# Shaping a nanobody against the plasmid maintenance system killer protein

Let's begin with a proline. It sat in a loop of our target, the plasmid maintenance system killer protein, with side chains of the starting nanobody gathered around its ring.

The target: MVVTFGEAYLRDLYEKGKTDAKKHRYQPDVIRRYQKCIDFLLDAKKVEELLLINSLNYEMLKGDKAGISSVRVNNKYRVEFTVRDSIEEPIVTVCNIIELSNHYK

The starting nanobody: QVQLVESGGGMVQPGGSLRLSCAASGFTVSRFLMSWVRRAPGKGPEWVSTISGRGGSTSYADSVKGRFTISRDNAKNTLYLQMNSLKPEDTALYYCTAIPQVKLPGEGDDKIYWGQGTQVTVSS

Computed backbone of the complex, before any changes:
């Protein structure tokens, strides 16, 4: 699939393994797992394939975050993203990364 | 600028084989989602096959599964489509396409780069 980043720090964490943003400093293991999550998105053909990867724990969020998708980074962090398809052939699925979230529930 | 040039089309008998090539310039094929799309006479575009940039993950339309193989050679910056067991229904203009797999928001959402196409004709 195609990946877009909603904020520069999300791209920097993926491409550089670091970011200058003090608010978004993470442990190295979290960054490594985040990068693996993005690699799974890039390598998958459709979001439904993420269901086959149990460690990702892919889900569509409910309530206030309805319409947002999530994959698990670890016990504390998840990657939240939106999903859309392009309009014209070849149809490609685009995942827009919106947050590396420290989220309970 | 990004350029894609297809080659390897031609006329072939049913059951025959062809190998299409797409030479890319202005970008590295491993950073792009690369696809083959075909257009039969009087029809709209039909997706054929896709290869992902990093992992080399491949997918195929049901109509070509088991007969066509998409591949790339990163050293030559070239995409391939091996077409075996060709049928008259495979007659079309075959296009190579590319889309960046990783974008920033606000970068043209669905900018798809297209080659000029190479003709494949399958007939007796």
């Amino acid at each position: 699939m195609v990946v877009t980043f909603g904020e520069a720090y999300l791209r920097d964490l993926y491409e550089k393994g670091k970011t200058d943003a003090k608010k978004h400093r993470y442990q190295p293991d979290v960054i490594r797992r985040y990068q693996k999550c993005i690699d799974f998105l890039l390598d998958a053909k459709k979001v439904e394939e993420l269901l086959l990867i149990n460690s990702l724990n892919y889900e569509m969020l409910k309530g206030d975050k309805a319409g947002i998708s999530s994959v698990r980074v670890n016990n504390k962090y998840r990657v939240e993203f939106t999903v859309r398809d392009s309009i014209e052939e070849p149809i490609v699925t685009v995942c827009n990364i919106i947050e590396l979230s420290n989220h309970y529930k | 600028q990004v350029q894609l040039v297809e080659s390897g089309g031609g006329m072939v008998q049913p059951g025959g084989s062809l190998r299409l090539s797409c030479a890319a310039s202005g970008f590295t094929v491993s950073r792009f989602l690369m696809s083959w799309v075909r257009r039969a006479p009087g029809k709209g575009p039909e997706w054929v096959s896709t290869i992902s940039g990093r992992g080399g993950s491949t997918s195929y339309a049901d109509s070509v599964k088991g007969r066509f193989t998409i591949s790339r050679d990163n050293a030559k910056n070239t995409l391939y489509l091996q077409m075996n067991s060709l049928k008259p229904e495979d007659t079309a203009l075959y296009y190579c396409t590319a889309i960046p797999q990783v974008k920033l928001p606000g970068e043209g959402d669905d900018k798809i780069y297209w080659g000029q196409g190479t003709q494949v004709t399958v007939s007796s």

That proline was target Pro90. Nearby, the binder's CDR3 ran along the target's first strand, while CDR2 met the helix carrying Asp39 and Asp43. Numbering is sequential along each chain, with no antibody scheme, and every replacement was in the binder. All structures and binding outcomes here were computational predictions, not measured in any experiment.

## 1. Ser59Ile and Ile112Phe

Ser59, in CDR2, rested against target Lys45, and Ile112, in CDR3, against Pro90. The variant scored about level with the starting design and was set aside. Ile59 still touched Lys45 and the phenylalanine also reached target Glu89 and Val92, but binder Ser35 and Ile99 lost their contacts, perhaps cancelling the gain.

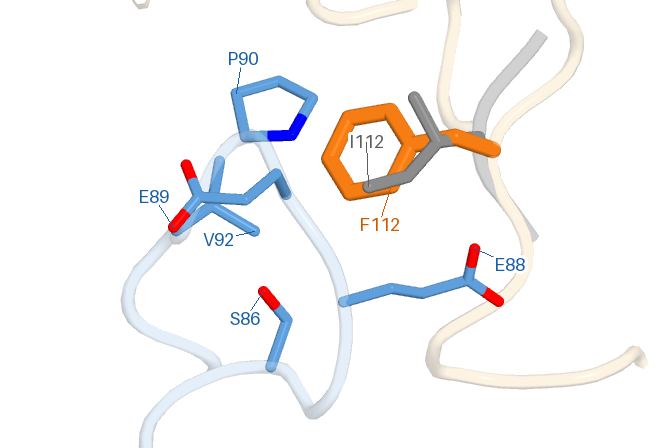
Ile112Phe, with the old side chain gray, the new one orange, and target residues including Glu89, Pro90 and Val92 blue. The close-ups each come from a single predicted structure, whose polar contacts are dashed; the description keeps to bonds found in a majority of the models.

## 2. Leu33Met and Ser35Tyr

In CDR1, Leu33 touched target Val92 and Ser35 touched Pro90. This pair made a poorer predicted binder than the starting design. The variant could not be placed reliably on the target, so crowding by the tyrosine is only a guess.

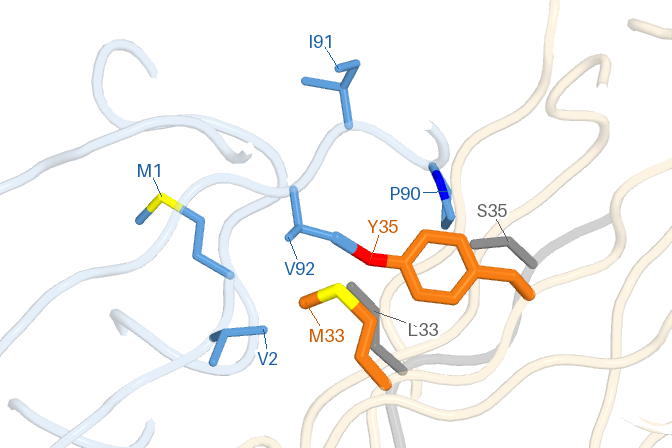
Leu33Met and Ser35Tyr near target Pro90 and Val92.

## 3. Gln101Tyr and Val102Tyr

Now to CDR3. Gln101 hydrogen-bonded to the backbone of target Met1, Val3 and Leu42, while Val102 lay against Phe5 and Leu42. The calculation strongly disfavored the variant. No dependable binding arrangement emerged, possibly because two aromatic rings were too much for this closely fitted stretch.

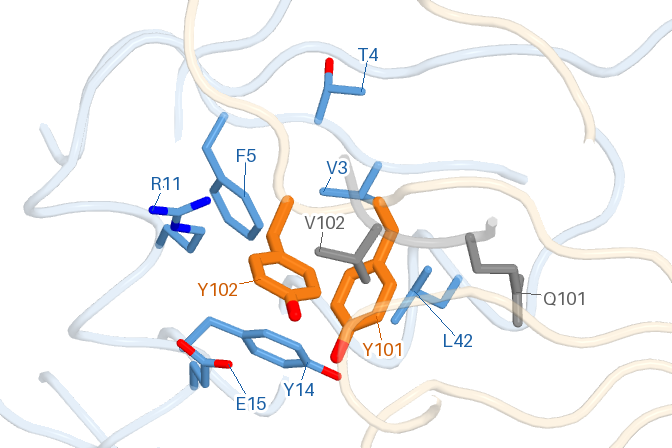
Gln101Tyr and Val102Tyr near target Val3, Phe5 and Leu42.

## 4. Asp110Tyr

Farther along CDR3, Asp110 formed a salt bridge with target Arg84. With tyrosine there, the design scored below the running best. Its placement was uncertain, though a bulky ring may have been hard to accommodate.

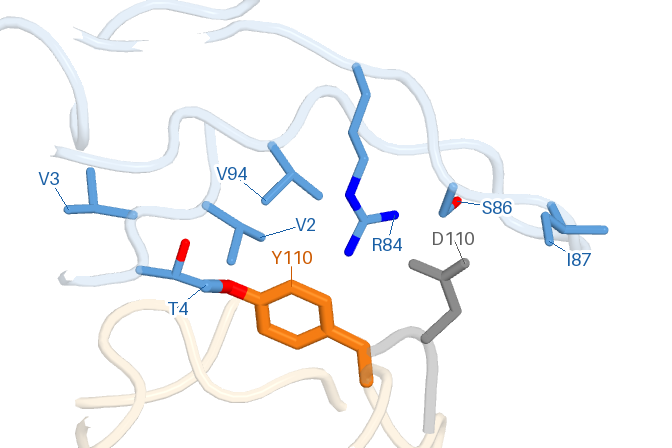
Asp110Tyr near target Arg84, Ser86 and Val94.

## 5. Gly55Arg

Gly55, in CDR2, used its backbone to hydrogen-bond with target Asp43. The variant was a better predicted binder and became the running best. Arginine lay against Asp43 and formed a salt bridge with it, so the gain probably came from giving that acid a positive partner.

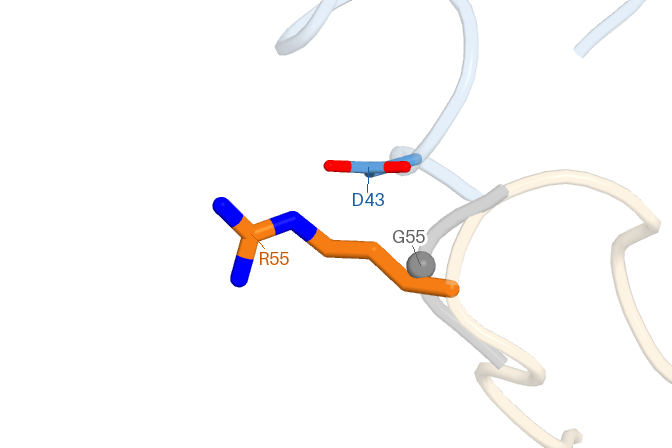
Gly55Arg beside target Asp43.

## 6. Pro105Asp

Pro105, in CDR3, sat against target Phe5 and Gly6. The calculation favored the replacement, and it was carried forward. Asp105 made a backbone-to-backbone hydrogen bond with Phe5 and touched target Asn96, while binder Leu104 also settled onto Phe5. Remember that proline has no backbone NH to donate, so removing it may have mattered more than adding a charge.

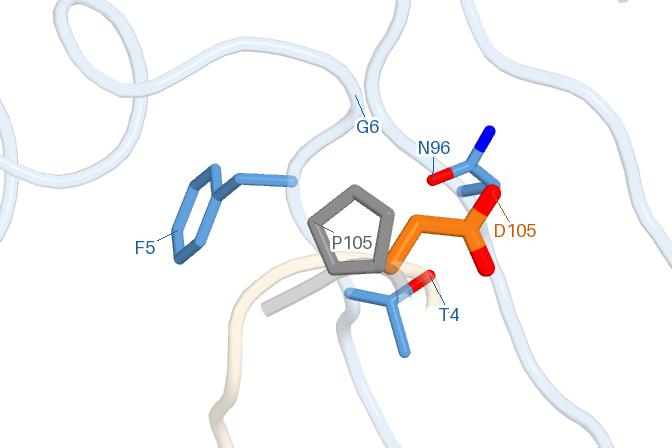
Pro105Asp near target Phe5, Gly6 and Asn96.

## 7. Ser57Thr

Back in CDR2, Ser57 touched target Asp43 and hydrogen-bonded to it. The score hardly moved, and the running best stood. Threonine made the same contacts, as you might expect from a residue that keeps the hydroxyl.

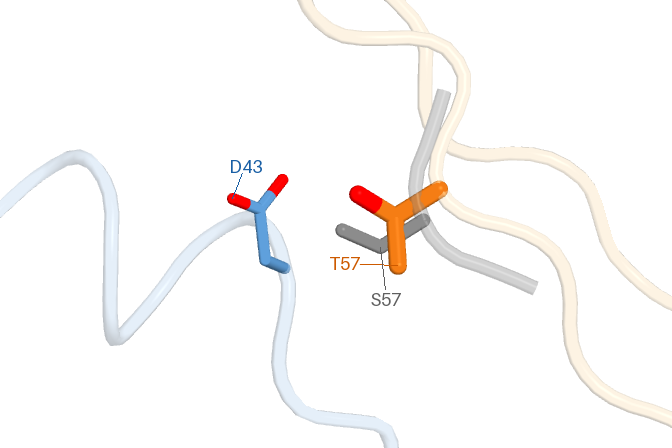
Ser57Thr beside target Asp43.

## 8. Ser52Asp and Gln101Asp

Ser52, in CDR2, hydrogen-bonded to target Asp43, and Gln101 still held the target backbone at Met1, Val3 and Leu42. The variant scored far below the running best. Without a trustworthy model of the complex, we can only infer why: Asp52 may have repelled Asp43, and Asp101 lacked glutamine's reach and its side-chain hydrogen-bond donor.

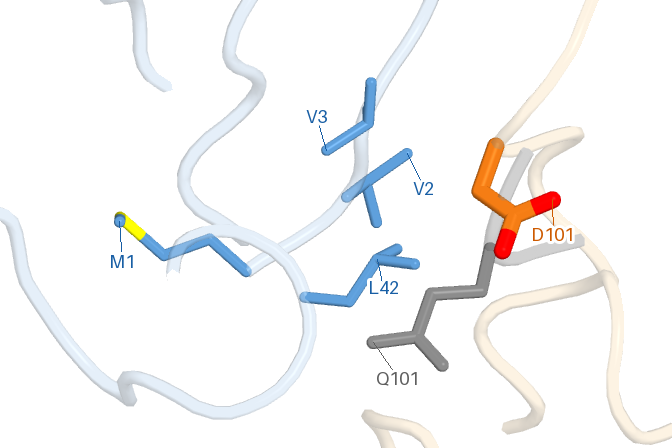
Gln101Asp near target Met1, Val3 and Leu42.

## 9. Ser52Met and Arg54Pro

Here Ser52, the partner of target Asp43, changed along with Arg54, which formed a salt bridge with target Asp39 and a hydrogen bond with Tyr14. The result was superior by the score, and both replacements were kept. Met52 lay against target Lys45, and Pro54 against Asp39, Leu42 and Asp43. Close packing and a stiffer CDR2 may have outweighed the lost polar bonds, though neither replacement can take the credit alone.

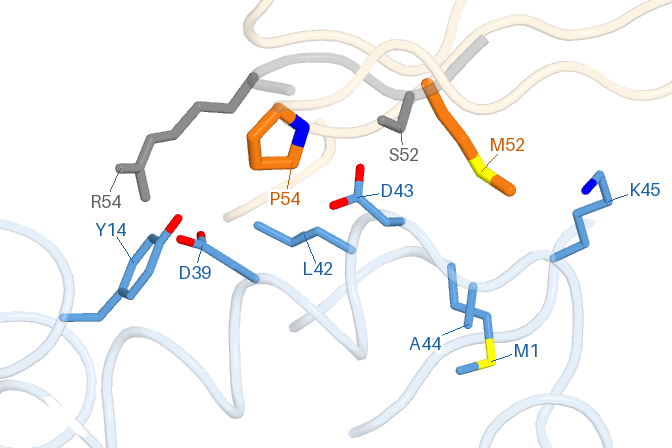
Arg54Pro and Ser52Met near target Asp39, Leu42, Asp43 and Lys45.

## 10. Arg31Asn and Pro54Lys

Arg31, in CDR1, formed a salt bridge with target Glu15, while Pro54 rested on the Asp39 helix. The calculation had no real preference, so neither replacement stayed. Asn31 found no lasting partner, whereas Lys54 gained a salt bridge to Asp39 and a backbone hydrogen bond to Asp43. Perhaps one charge pair made up for the other.

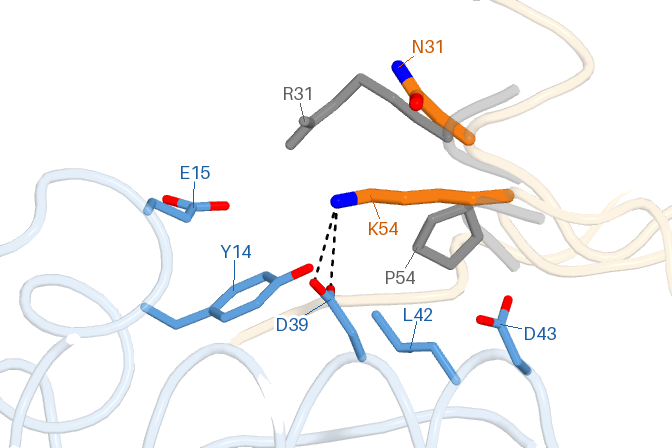
Pro54Lys and Arg31Asn near target Glu15, Asp39 and Asp43.

## 11. Ser57Thr and Asp110Pro

Ser57 touched target Asp43 and bonded to its backbone, while Asp110 by now had no steady target contact. This variant scored above the running best and took its place. Thr57 additionally reached target Lys45, and Pro110 met Val94. Binder Gly108 and Asp109 engaged target Arg84, although binder Glu107 lost its salt bridge to Arg11. Threonine alone had made little difference earlier, which hints that proline helped by shaping CDR3, but proline was not tried separately.

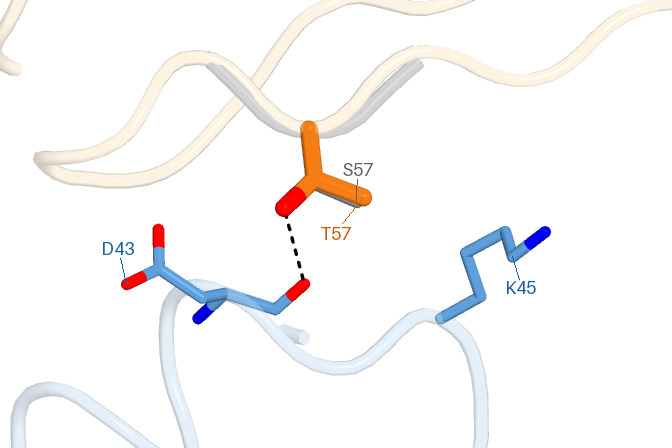
Ser57Thr near target Asp43 and Lys45.

## 12. Gly53His

Gly53, in CDR2, only grazed target Leu42 and Asp43. Histidine made the design a much poorer predicted binder. It gained no firmer contact, while Pro54 lost touch with target Asp39 and Thr57 lost its bond to the Asp43 backbone. The loop probably needed glycine's small size or unusual backbone freedom.

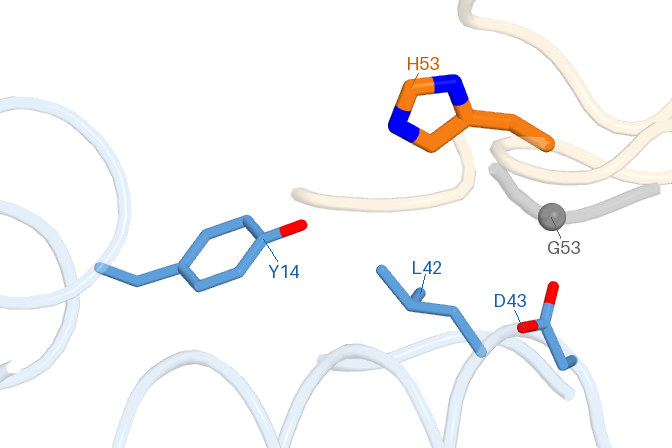
Gly53His near target Tyr14, Leu42 and Asp43.

## 13. Asp105Trp

Asp105 paired its backbone with that of target Phe5 and touched Asn96. By the score, the variant roughly tied with the running best, and aspartate stayed. Tryptophan preserved both contacts, supporting the idea that this position worked mainly through its backbone.

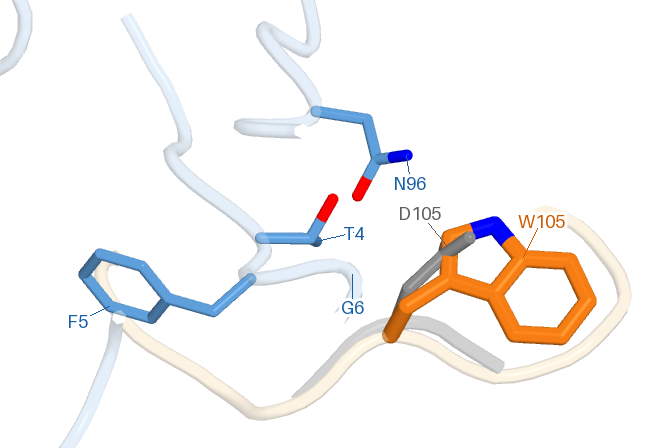
Asp105Trp near target Phe5 and Asn96.

## 14. Gly53Leu and Asp105Tyr

Now take those positions together: Gly53, just brushing target Leu42 and Asp43, and Asp105, against Phe5 and Asn96. The variant was far inferior by the score. Tyr105 kept the Phe5 bond and touched target Gly6 and Ala8. Leu53 gained a backbone bond to Asp43, but Arg55 lost its own, and Thr57 bonded to Asp43 differently. I would suspect the loss of glycine, as with histidine, although this pair did not isolate it.

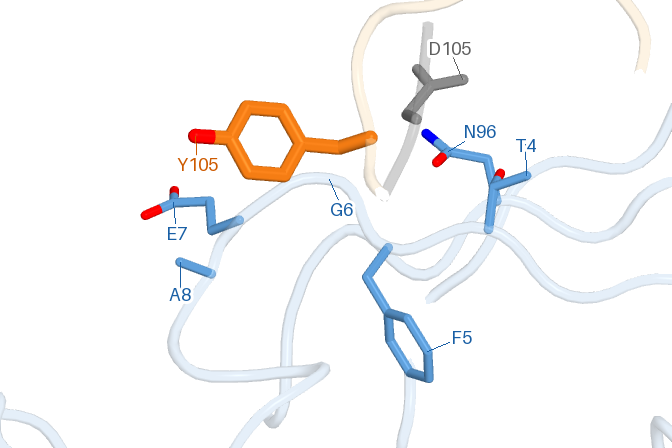
Asp105Tyr near target Phe5, Gly6 and Ala8.

## 15. Leu33Ile

Leu33, in CDR1, leaned on target Val92. Its isomer scored far below the running best. Isoleucine still touched Val92, but binder Val102 lost target Tyr14, and Asp105 lost its backbone bond to Phe5. Branching nearer the backbone may have nudged CDR3, though the local contacts did not explain so large a drop.

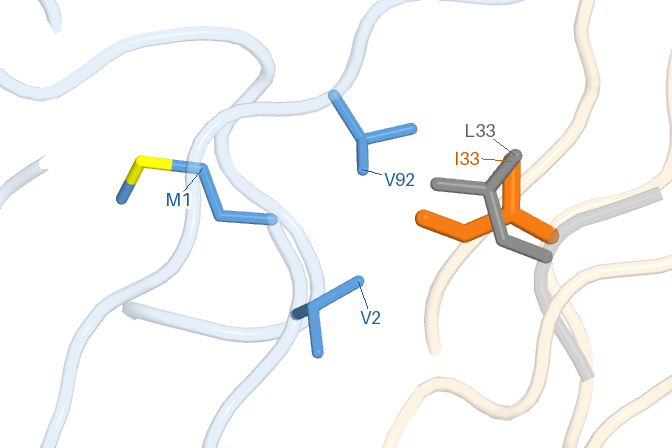
Leu33Ile near target Met1, Val2 and Val92.

## 16. Pro100Ile and Asp109Asn

In CDR3, Pro100 scarcely reached target Val2, whereas Asp109 formed a salt bridge with Arg84, touched Ser86 and bonded to the Ile87 backbone. The pair was heavily disfavored by the calculation. Both new residues made only glancing contact, and binder Ser35, Val37 and Thr97 all came away from target Pro90. New salt bridges from Asp105 and Glu107 evidently did not compensate. Losing the charge, the proline's rigidity or both could have been responsible.

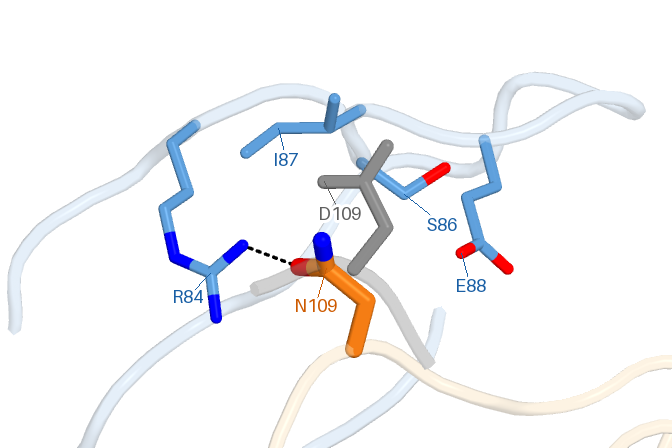
Asp109Asn near target Arg84, Ser86 and Ile87.

## 17. Ile99Leu and Asp105Ala

Staying in CDR3, Ile99 contacted target Val92, and Asp105 met Phe5 and Asn96. This was a far poorer predicted binder. Leu99 still reached Val92, and Ala105 kept the backbone bond while giving up Asn96. However, binder Leu33 lost Val92, and Ser35 and Val37 lost Pro90. That suggests disturbed packing around position 99, without ruling out a cost from alanine.

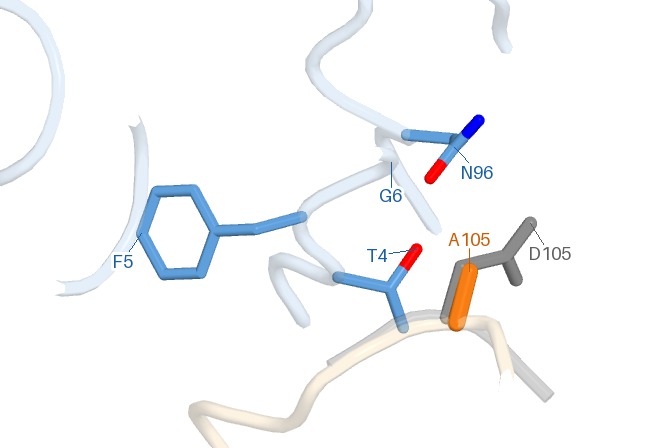
Asp105Ala near target Phe5 and Asn96.

## 18. Pro110Leu

Pro110, in CDR3, rested on target Val94. Leucine was inferior by the score, so proline remained. The new side chain also touched Val94, but Asp109 lost target Arg84 and Ser86, and Thr97 lost Pro90. Proline's value probably lay in holding its neighbors in position.

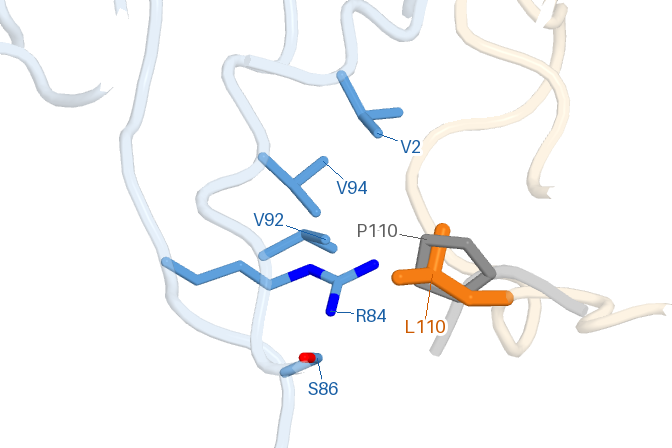
Pro110Leu near target Arg84, Ser86 and Val94.

## What this target wants from a binder

The best design overall was variant 11, carrying Ser52Met, Arg54Pro, Gly55Arg, Ser57Thr, Pro105Asp and Asp110Pro. It scored far above the starting nanobody, and its interface was predicted with confidence.

Its sequence: QVQLVESGGGMVQPGGSLRLSCAASGFTVSRFLMSWVRRAPGKGPEWVSTIMGPRGTTSYADSVKGRFTISRDNAKNTLYLQMNSLKPEDTALYYCTAIPQVKLDGEGDPKIYWGQGTQVTVSS

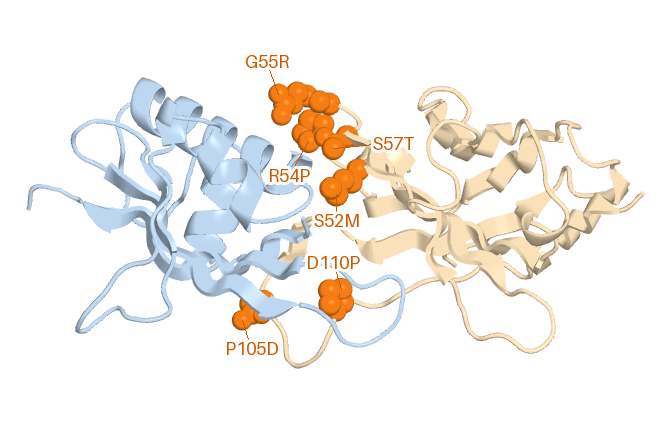
The final complex, with the target pale blue, the binder pale orange and side chains that differ from the start as orange spheres.

So what should you take home? Along the target's first strand, the predictions favored backbone pairing through binder positions 101, 103 and 105, with Gln101 and compact Val102 against target Leu42. Position 105 accepted aspartate or tryptophan, apparently needing mainly a free backbone NH.

At the helix, they favored binder Arg55 opposite target Asp43, with Met52, Pro54 and Thr57 packed nearby and glycine kept at 53. Around target Pro90 and Val92, they favored the binder's original cradle of Leu33, Ser35, Val37, Thr97 and Ile99, and toward target Arg84, acidic Asp109 followed by rigid Pro110.

The predictions argued against bulky side chains at 53, tyrosine or leucine at 110, and the pairs that replaced Gln101. They also warned against assuming that similar residues are interchangeable: both variants that swapped leucine and isoleucine beside target Val92 were much poorer predicted binders.